# Antibody Fv substitutions against a hemerythrin domain protein

The target is a hemerythrin domain-containing protein from the Terrabacteria group. The site is mostly helical, mixing acidic side chains with exposed aromatic, aliphatic and arginine residues.

Target sequence: MCEYCGCRRIPEIERLGREHESIVEIADEAYAQRDDRAARNALLDRLREALVPHAEREERGVFAEARRVGMGGWYVADLEDDHRRFKEVLDDPASLDVPAMVRLLEDLDRHIAIEEYEVFPAAVARFDEDQWNAIDARG

Starting Fv: VH: EVQLVQSGAEVKKPGESLRISCKGSGYKSKKDYTTWVRQMPGKGLEWMGRIGLRYPYTNYSPSFQGHVTISADKSISTAYLQWSSLKASDTAMYYCARSDSILLSIHTYWGQGTLVTVSS VL: DIQMTQSPSSLSASVGDRVTITCRASQSIGMYLNWYQQKPGKAPKLLIYAVALRQSGVPSRFSGSGSGTDFTLTISSLQPEDFATYYCQQDHSSYGITFGQGTKVEIK

Here is the predicted structure of the unmutated complex.
């Protein structure tokens, strides 16, 4: 979650932040159910279902605009690589033992932190109203 | 503010058990974790394992799996590194590291180190 | 099972020099590359995380760059207090945690 008060005034950032909160809630429940393999795997499927549309929104919105204006070249591509990796791993939750699942969830936490504390504040500082309107139009 | 204090230096004989500790203050984030790192005399840094606060499972380096135990007591903000039977090759400096409790795991603070000497 | 190889193993430079240290991973590690500084007799200190992001309190003369398998730590103008050993470290979940072997920087 972004700790800078001004970030959440931008509607797209507020929406992405709420989606992050949803994703983290599912991840936490998957850990809580780690010893019930069927329940855990169903929650990891739900995690993937939340993550995929969220990642697509970031990639077509903030990340695409950051690329266009040269803002985030040094970690936007890496964040997109993370999205591909998370989707791939979550395609087969049955293959994860508990330690491997925990490592994935820790990586997801770090990924979200980089977005909320580095990428989103930079976008808020850099993008003008026309850019935010263009992001909204891409939906 | 995260501050880490490790237990004092130890001189042991092969075959003895040992537990060293890493006590932190400011441990408030659900995303904090403690990492243990070995540095043999004149050598580089080696990751041994880590234990998380949010997801309290210990992930071990394959090189240390089965050789050491990493644990934590959240009620006193303390992590532990333990051997059931020390070897002379365990002579090294041992560091703990923790994330900043206010910021996510992207900030790391280190303890001062614990020198462990194992000799007959 | 990933190897992190630093280059050079050691170097000598003068105050004010631009210093570059490279780190190569045996497989792609994405953004999960960190740099640490360790002075003699002291614990390591985090300088750079996520390839290029400076830890709070780290001077702006330190910068990181790279992607995939090839990463660089740059000190734009070496200062006397920068005498230390520098380590790269990956923490990609698929590969555990691995440190490079270290690069010792000596001031001429």
């Amino acid at each position: 979650m972004c700790e800078y008060c001004g970030c959440r005034r931008i509607p797209e950032i507020e929406r992405l932040g709420r989606e992050h909160e949803s994703i983290v809630e599912i991840a936490d429940e998957a850990y809580a159910q780690r010893d019930d393999r069927a329940a855990r795997n169903a929650l990891l499927d739900r995690l993937r279902e939340a993550l995929v549309p969220h990642a697509e929104r970031e990639e077509r919105g903030v990340f695409a605009e950051a690329r266009r204006v040269g803002m985030g070249g040094w970690y936007v591509a890496d964040l997109e690589d993370d999205h591909r990796r998370f989707k791939e791993v979550l395609d087969d939750p049955a293959s994860l033992d508990v330690p491997a699942m925990v490592r994935l969830l820790e990586d997801l936490d770090r990924h979200i932190a980089i977005e909320e504390y580095e990428v989103f504040p930079a976008a808020v500082a850099r993008f003008d109203e026309d850019q935010w309107n263009a992001i909204d139009a891409r939906g | 503010e995260v501050q880490l204090v490790q237990s004092g230096a130890e001189v042991k004989k092969p075959g003895e058990s040992l537990r060293i500790s890493c006590k932190g203050s400011g441990y408030k984030s659900k995303k904090d974790y403690t990492t243990w790192v070995r540095q043999m005399p004149g050598k580089g840094l080696e990751w041994m394992g880590r234990i998380g606060l949010r997801y309290p499972y210990t992930n071990y380096s394959p090189s240390f799996q089965g050789h050491v135990t990493i644990s934590a007591d959240k009620s006193i903000s303390t992590a532990y590194l333990q051997w059931s039977s020390l070897k002379a090759s365990d002579t090294a400096m041992y560091y703990c590291a923790r994330s900043d409790s206010i910021l996510l795991s992207i900030h790391t603070y280190w303890g001062q180190g614990t020198l462990v000497t194992v000799s007959s | 099972d990933i190897q992190m190889t630093q280059s050079p193993s050691s170097l000598s430079a003068s105050v004010g020099d631009r210093v570059t240290i490279t780190c190569r991973a045996s497989q792609s590690i994405g953004m999960y590359l960190n740099w640490y500084q360790q002075k003699p007799g002291k614990a390591p200190k985090l300088l750079i995380y996520a390839v290029a992001l400076r830890q709070s309190g780290v001077p702006s003369r330190f910068s990181g760059s790279g992607s995939g398998t090839d990463f660089t730590l740059t000190i734009s103008s070496l200062q006397p207090e920068d005498f230390a050993t520098y380590y790269c470290q990956q923490d990609h979940s698929s590969y555990g945690i691995t440190f490079g072997q270290g690069t010792k920087v000596e001031i001429k």

All structures are models, and every effect on binding is a computational judgment of the predicted interface, not a measurement. Numbering is sequential along each chain. Binder residues carry VH or VL; all others belong to the target. Each step is compared with the parent, the best design up to that point.

## 1. VH Y55→N

VH Y55, in CDR-H2, hydrogen-bonds to D28 and lies against Y31 and L105. The substitution is strongly disfavored by the calculation, and no reliable pose emerges. A small polar amide probably cannot cover this partly hydrophobic patch.

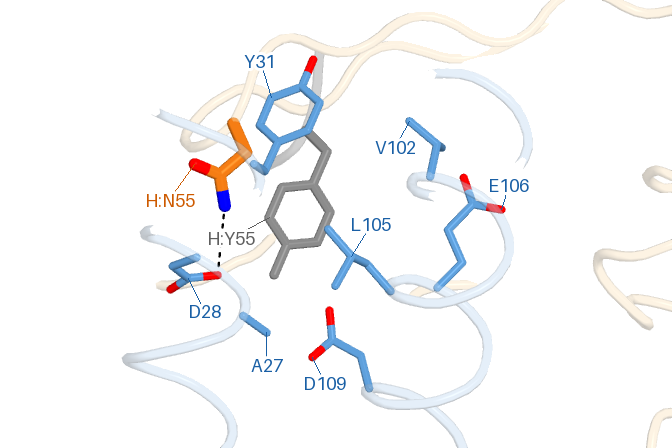
VH Y55→N near D28, Y31 and L105, with the old side chain gray, the new one orange and target residues blue. Here and below, any dashes link polar atoms that lie close in one sampled model; the discussion ignores those that don't recur across predictions.

## 2. VH Y55→L + VH L104→V

The same tyrosine changes alongside VH L104, which touches A113 and Y117 from CDR-H3. Predicted binding is about unchanged, so the parent stays. VH L55 retains Y31 and L105 without the hydrogen bond, while VH V104 makes no lasting contact. Hydrophobic bulk at VH 55 appears to matter more than the hydroxyl.

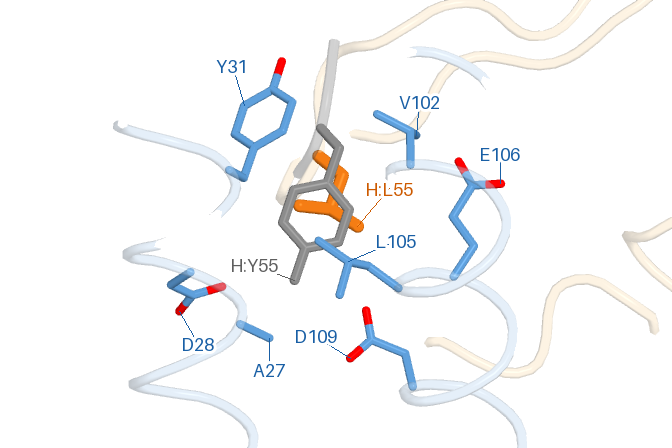
VH Y55→L near D28, Y31 and L105.

## 3. VH R54→I + VL A52→L + VL S93→K

VH R54 forms salt bridges with D28 and D109, VL A52 touches W74, and VL S93 hydrogen-bonds to R85 and D107. The variant is predicted to bind much worse and cannot be placed reliably. Lost salt bridges or a lysine near R85 and R103 could be responsible, but neither is isolated.

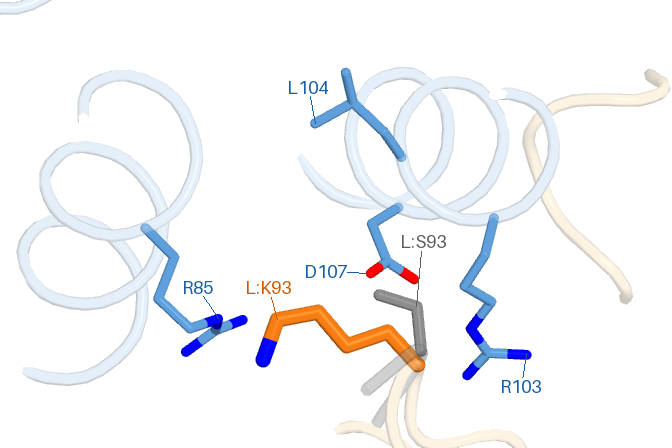
VL S93→K near R85, R103 and D107.

## 4. VL Y95→D

VL Y95, in CDR-L3, has no persistent target contact. The calculation favors the substitution, which enters the parent. VL D95 rests against R103, where its negative charge probably complements the arginine.

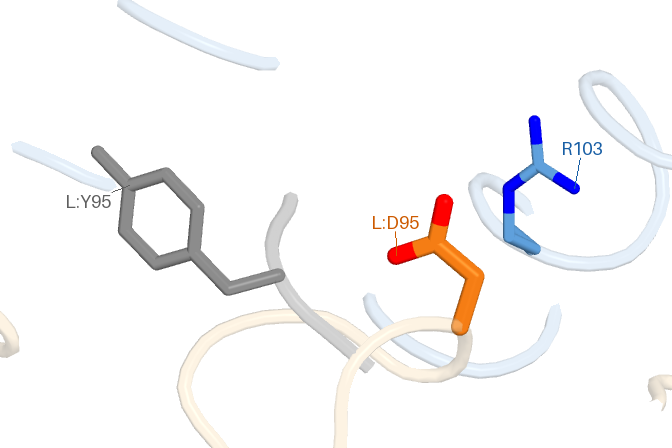
VL Y95→D near R103, with the old binder overlaid on the new pose.

## 5. VL L53→K

VL L53, in CDR-L2, only grazes E118. The lysine variant is predicted to bind better and becomes the parent. VL K53 forms a salt bridge with E118, which apparently outweighs the loss of the VL Y49 hydrogen bond to that glutamate.

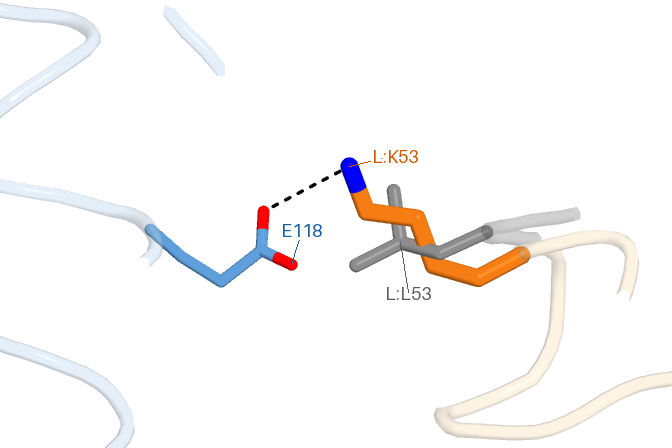
VL L53→K near E118.

## 6. VH I102→A + VL G30→S + VL Y32→E

VH I102 lies against Y117, and VL G30 skims D78. VL Y32 hydrogen-bonds to D82 and contacts R110 and I114. This combination is heavily disfavored by the calculation, leaving no trustworthy pose. Replacing a ring with a carboxylate beside D82 is one plausible cause; trimming VH 102 is another.

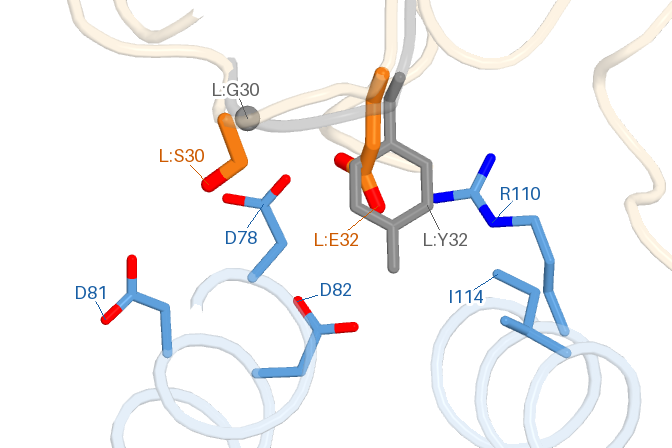
VL Y32→E + VL G30→S near D78, D82, R110 and I114, with the variant overlaid on the parent's pose.

## 7. VH S101→E + VH I102→K

In CDR-H3, VH S101 makes no consistent contact and VH I102 touches Y117. The pair is favored by the calculation and carried forward. VH K102 keeps the Y117 contact, while VH E101 stays clear of the target. VH L104 now reaches Y117, VL A50 reaches Y75 and VL V51 reaches W74, suggesting an indirect gain through better seating of the loops.

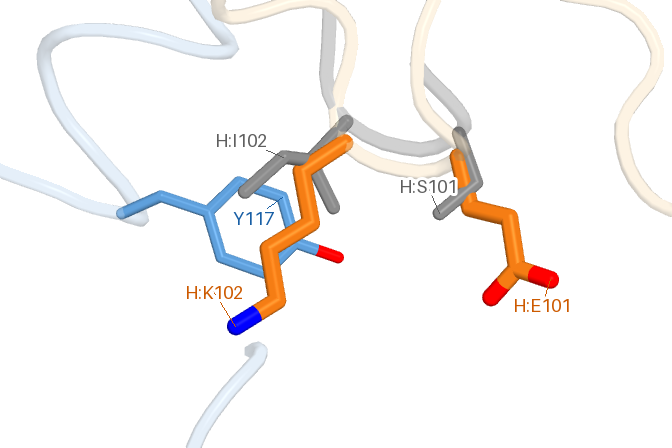
VH I102→K + VH S101→E near Y117.

## 8. VH R50→N + VL D95→T

VH R50 is salt-bridged to E106, and VL D95 by now to R103. The calculation is essentially neutral, and the parent is retained. VH N50 leaves the interface, while VL T95 hydrogen-bonds to R103. A new salt bridge between VH K31 and D109 may help offset the losses.

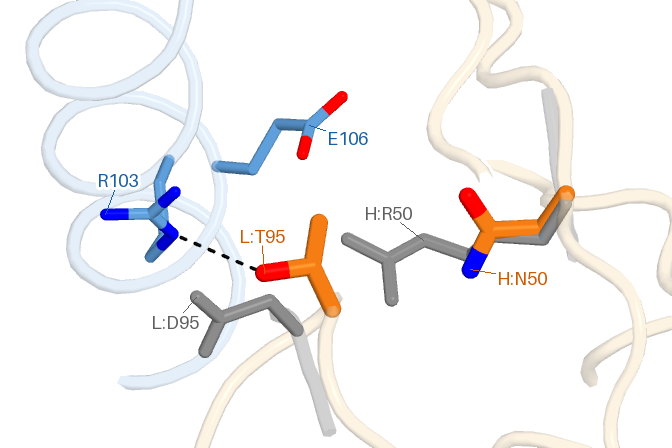
VL D95→T + VH R50→N near R103 and E106.

## 9. VH K102→W + VL G30→N + VL Y32→F

VH K102 contacts Y117, VL G30 brushes D78, and VL Y32 hydrogen-bonds to D82. The variant is predicted to bind far worse. VH W102 still meets Y117 and VL N30 touches D78. VL F32 keeps R110 and I114 but lacks the hydroxyl for D82, and VH L104 loses I114 and Y117. Either loss could contribute; as in step 6, the three positions change together.

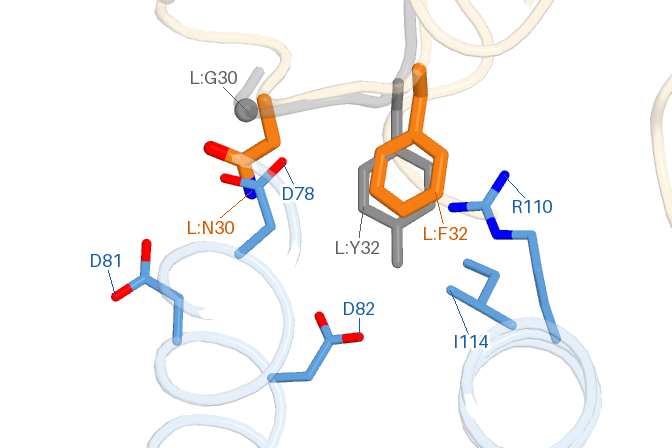
VL Y32→F + VL G30→N near D78, D82, R110 and I114.

## 10. VH Y55→D

VH Y55 now contacts V102 as well as D28, Y31 and L105. Aspartate is sharply disfavored by the calculation. VH D55 retains only Y31, and VH P56 loses its hold on that ring. The substitution probably both uncovers hydrophobic surface and brings a like charge toward D28.

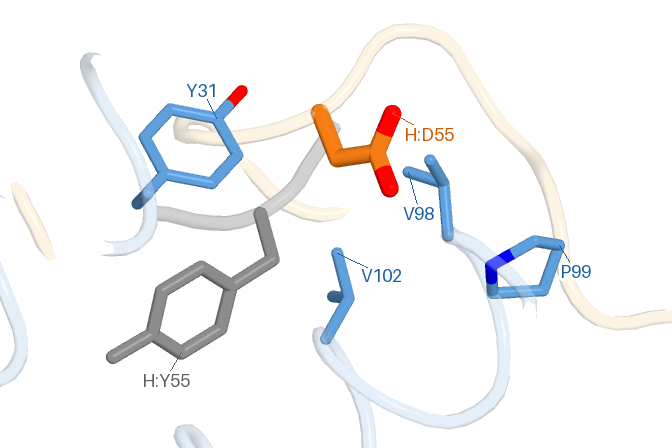
VH Y55→D near Y31, V98, P99 and V102, with the old binder overlaid on the new pose.

## 11. VH K31→R + VH G52→Y + VL K53→N

VH K31, in CDR-H1, lightly touches D109 and A113, and VH G52 has no stable contact. VL K53 lies against Y75 and pairs with E118. The variant is predicted to bind better and replaces the parent. VH R31 forms salt bridges with D109 and E116, while VH Y52 covers E106 and hydrogen-bonds to D109. VL N53 trades its salt bridge for a hydrogen bond to Y75. Fuller engagement around D109 likely explains the gain, though no single substitution can be credited.

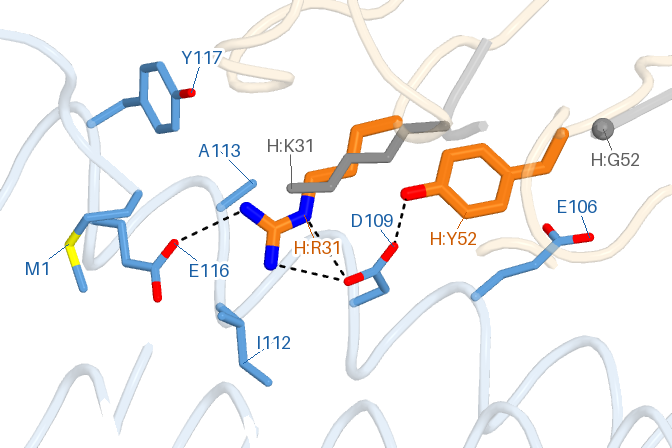
VH K31→R + VH G52→Y near E106, D109, A113 and E116.

## 12. VH R31→L + VH Y55→T + VH L104→N

VH R31 pairs with D109 and E116, VH Y55 covers the patch around Y31, and VH L104 now contacts Y75, I114 and E118. The variant is predicted to bind much worse, with no dependable pose. Removing a complementary charge and hydrophobic bulk together is the likely cause.

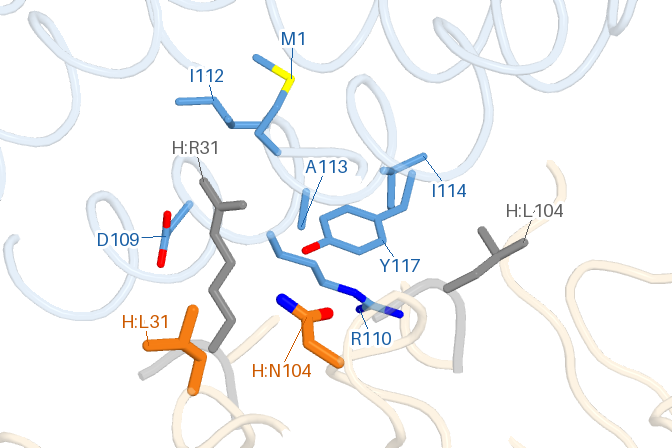
VH R31→L + VH L104→N near D109, A113 and I114, with the variant overlaid on the parent's pose.

## 13. VL S94→D

VL S94 touches R103 and hydrogen-bonds to E106 and D107. Predicted binding hardly changes, and the parent stands. VL D94 gains a salt bridge with R85 but sits close to the acidic D107, and VL D95 loses R103. These effects seem to cancel.

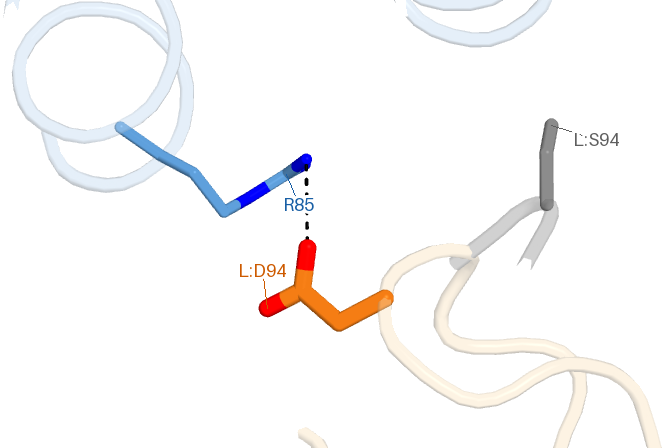
VL S94→D near R85, with the old binder overlaid on the new pose.

## 14. VH Y55→S + VH L104→F

VH Y55 spans A27, D28, Y31, L105 and E106, while VH L104 sits against Y75, I114 and E118. The calculation strongly disfavors the pair and finds no convincing pose. Given steps 1 and 10, the small polar serine may suffice to explain this, leaving the phenylalanine's effect unknown.

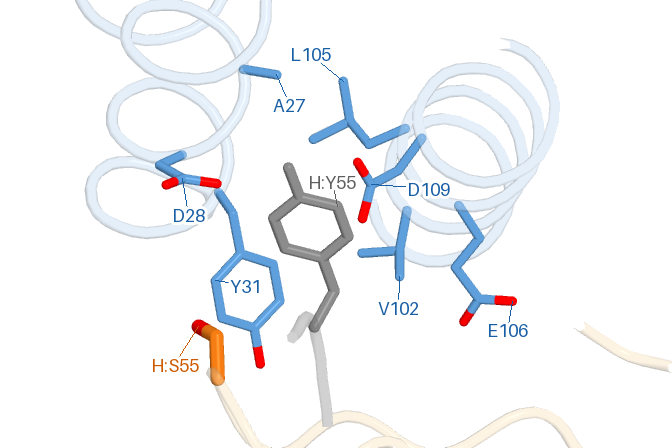
VH Y55→S near D28, Y31 and L105, with the variant overlaid on the parent's pose.

## 15. VH Y57→I + VH I106→Y

VH Y57 covers V98, P99 and V102, and VH I106 just reaches R110. The variant is predicted to bind worse and is not kept. VH I57 touches Y31 and V102 but gives up V98 and P99. VH Y106 hydrogen-bonds to R110, while VH R31 loses its E116 salt bridge. The losses apparently outweigh the new bond.

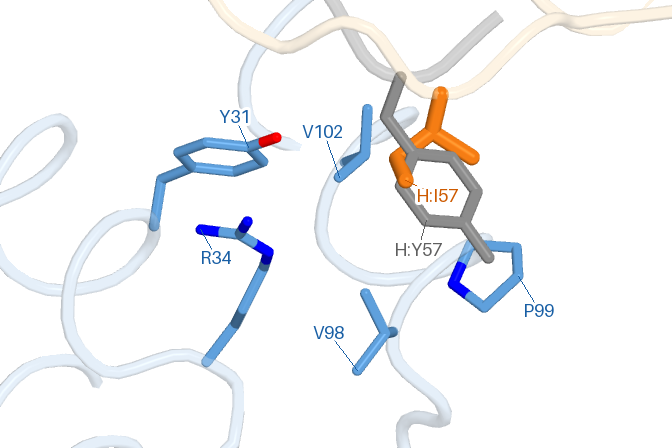
VH Y57→I near Y31, V98, P99 and V102.

## Final design and target preferences

The best design comes from step 11 and is predicted to bind far better than the start. It carries VH K31→R + VH G52→Y + VH S101→E + VH I102→K + VL L53→N + VL Y95→D.

Final Fv: VH: EVQLVQSGAEVKKPGESLRISCKGSGYKSKRDYTTWVRQMPGKGLEWMGRIYLRYPYTNYSPSFQGHVTISADKSISTAYLQWSSLKASDTAMYYCARSDEKLLSIHTYWGQGTLVTVSS VL: DIQMTQSPSSLSASVGDRVTITCRASQSIGMYLNWYQQKPGKAPKLLIYAVANRQSGVPSRFSGSGSGTDFTLTISSLQPEDFATYYCQQDHSSDGITFGQGTKVEIK

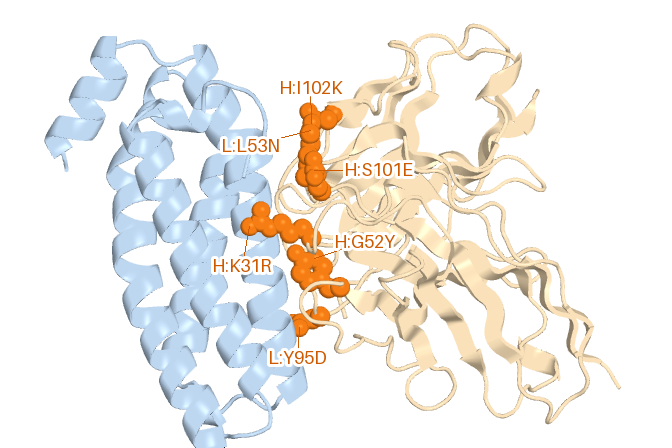
The final complex, with the target pale blue, the binder pale orange and side chains that differ from the start as orange spheres.

The predictions most clearly favor a large hydrophobic side chain at VH 55, over Y31 and L105. Tyrosine serves, leucine appears tolerated, and every variant with a small polar or acidic residue there is strongly disfavored.

Elsewhere, the calculations favor complementary charge or hydrogen bonding: aspartate at VL 95 for R103, and lysine at VL 53 for E118, although the best design uses asparagine there to reach Y75. Evidence from combined substitutions supports arginines at VH 31 and VH 54 against the acidic D28, D109 and E116, and tyrosines at VH 52, VH 57 and VL 32. VH K102 on Y117 and VH L104 on Y75 and I114 extend the modelled interface.

The predictions argue against shrinking VH 55 to a polar residue, placing carboxylates beside D28 or D82, and adding a contact at the expense of established ones.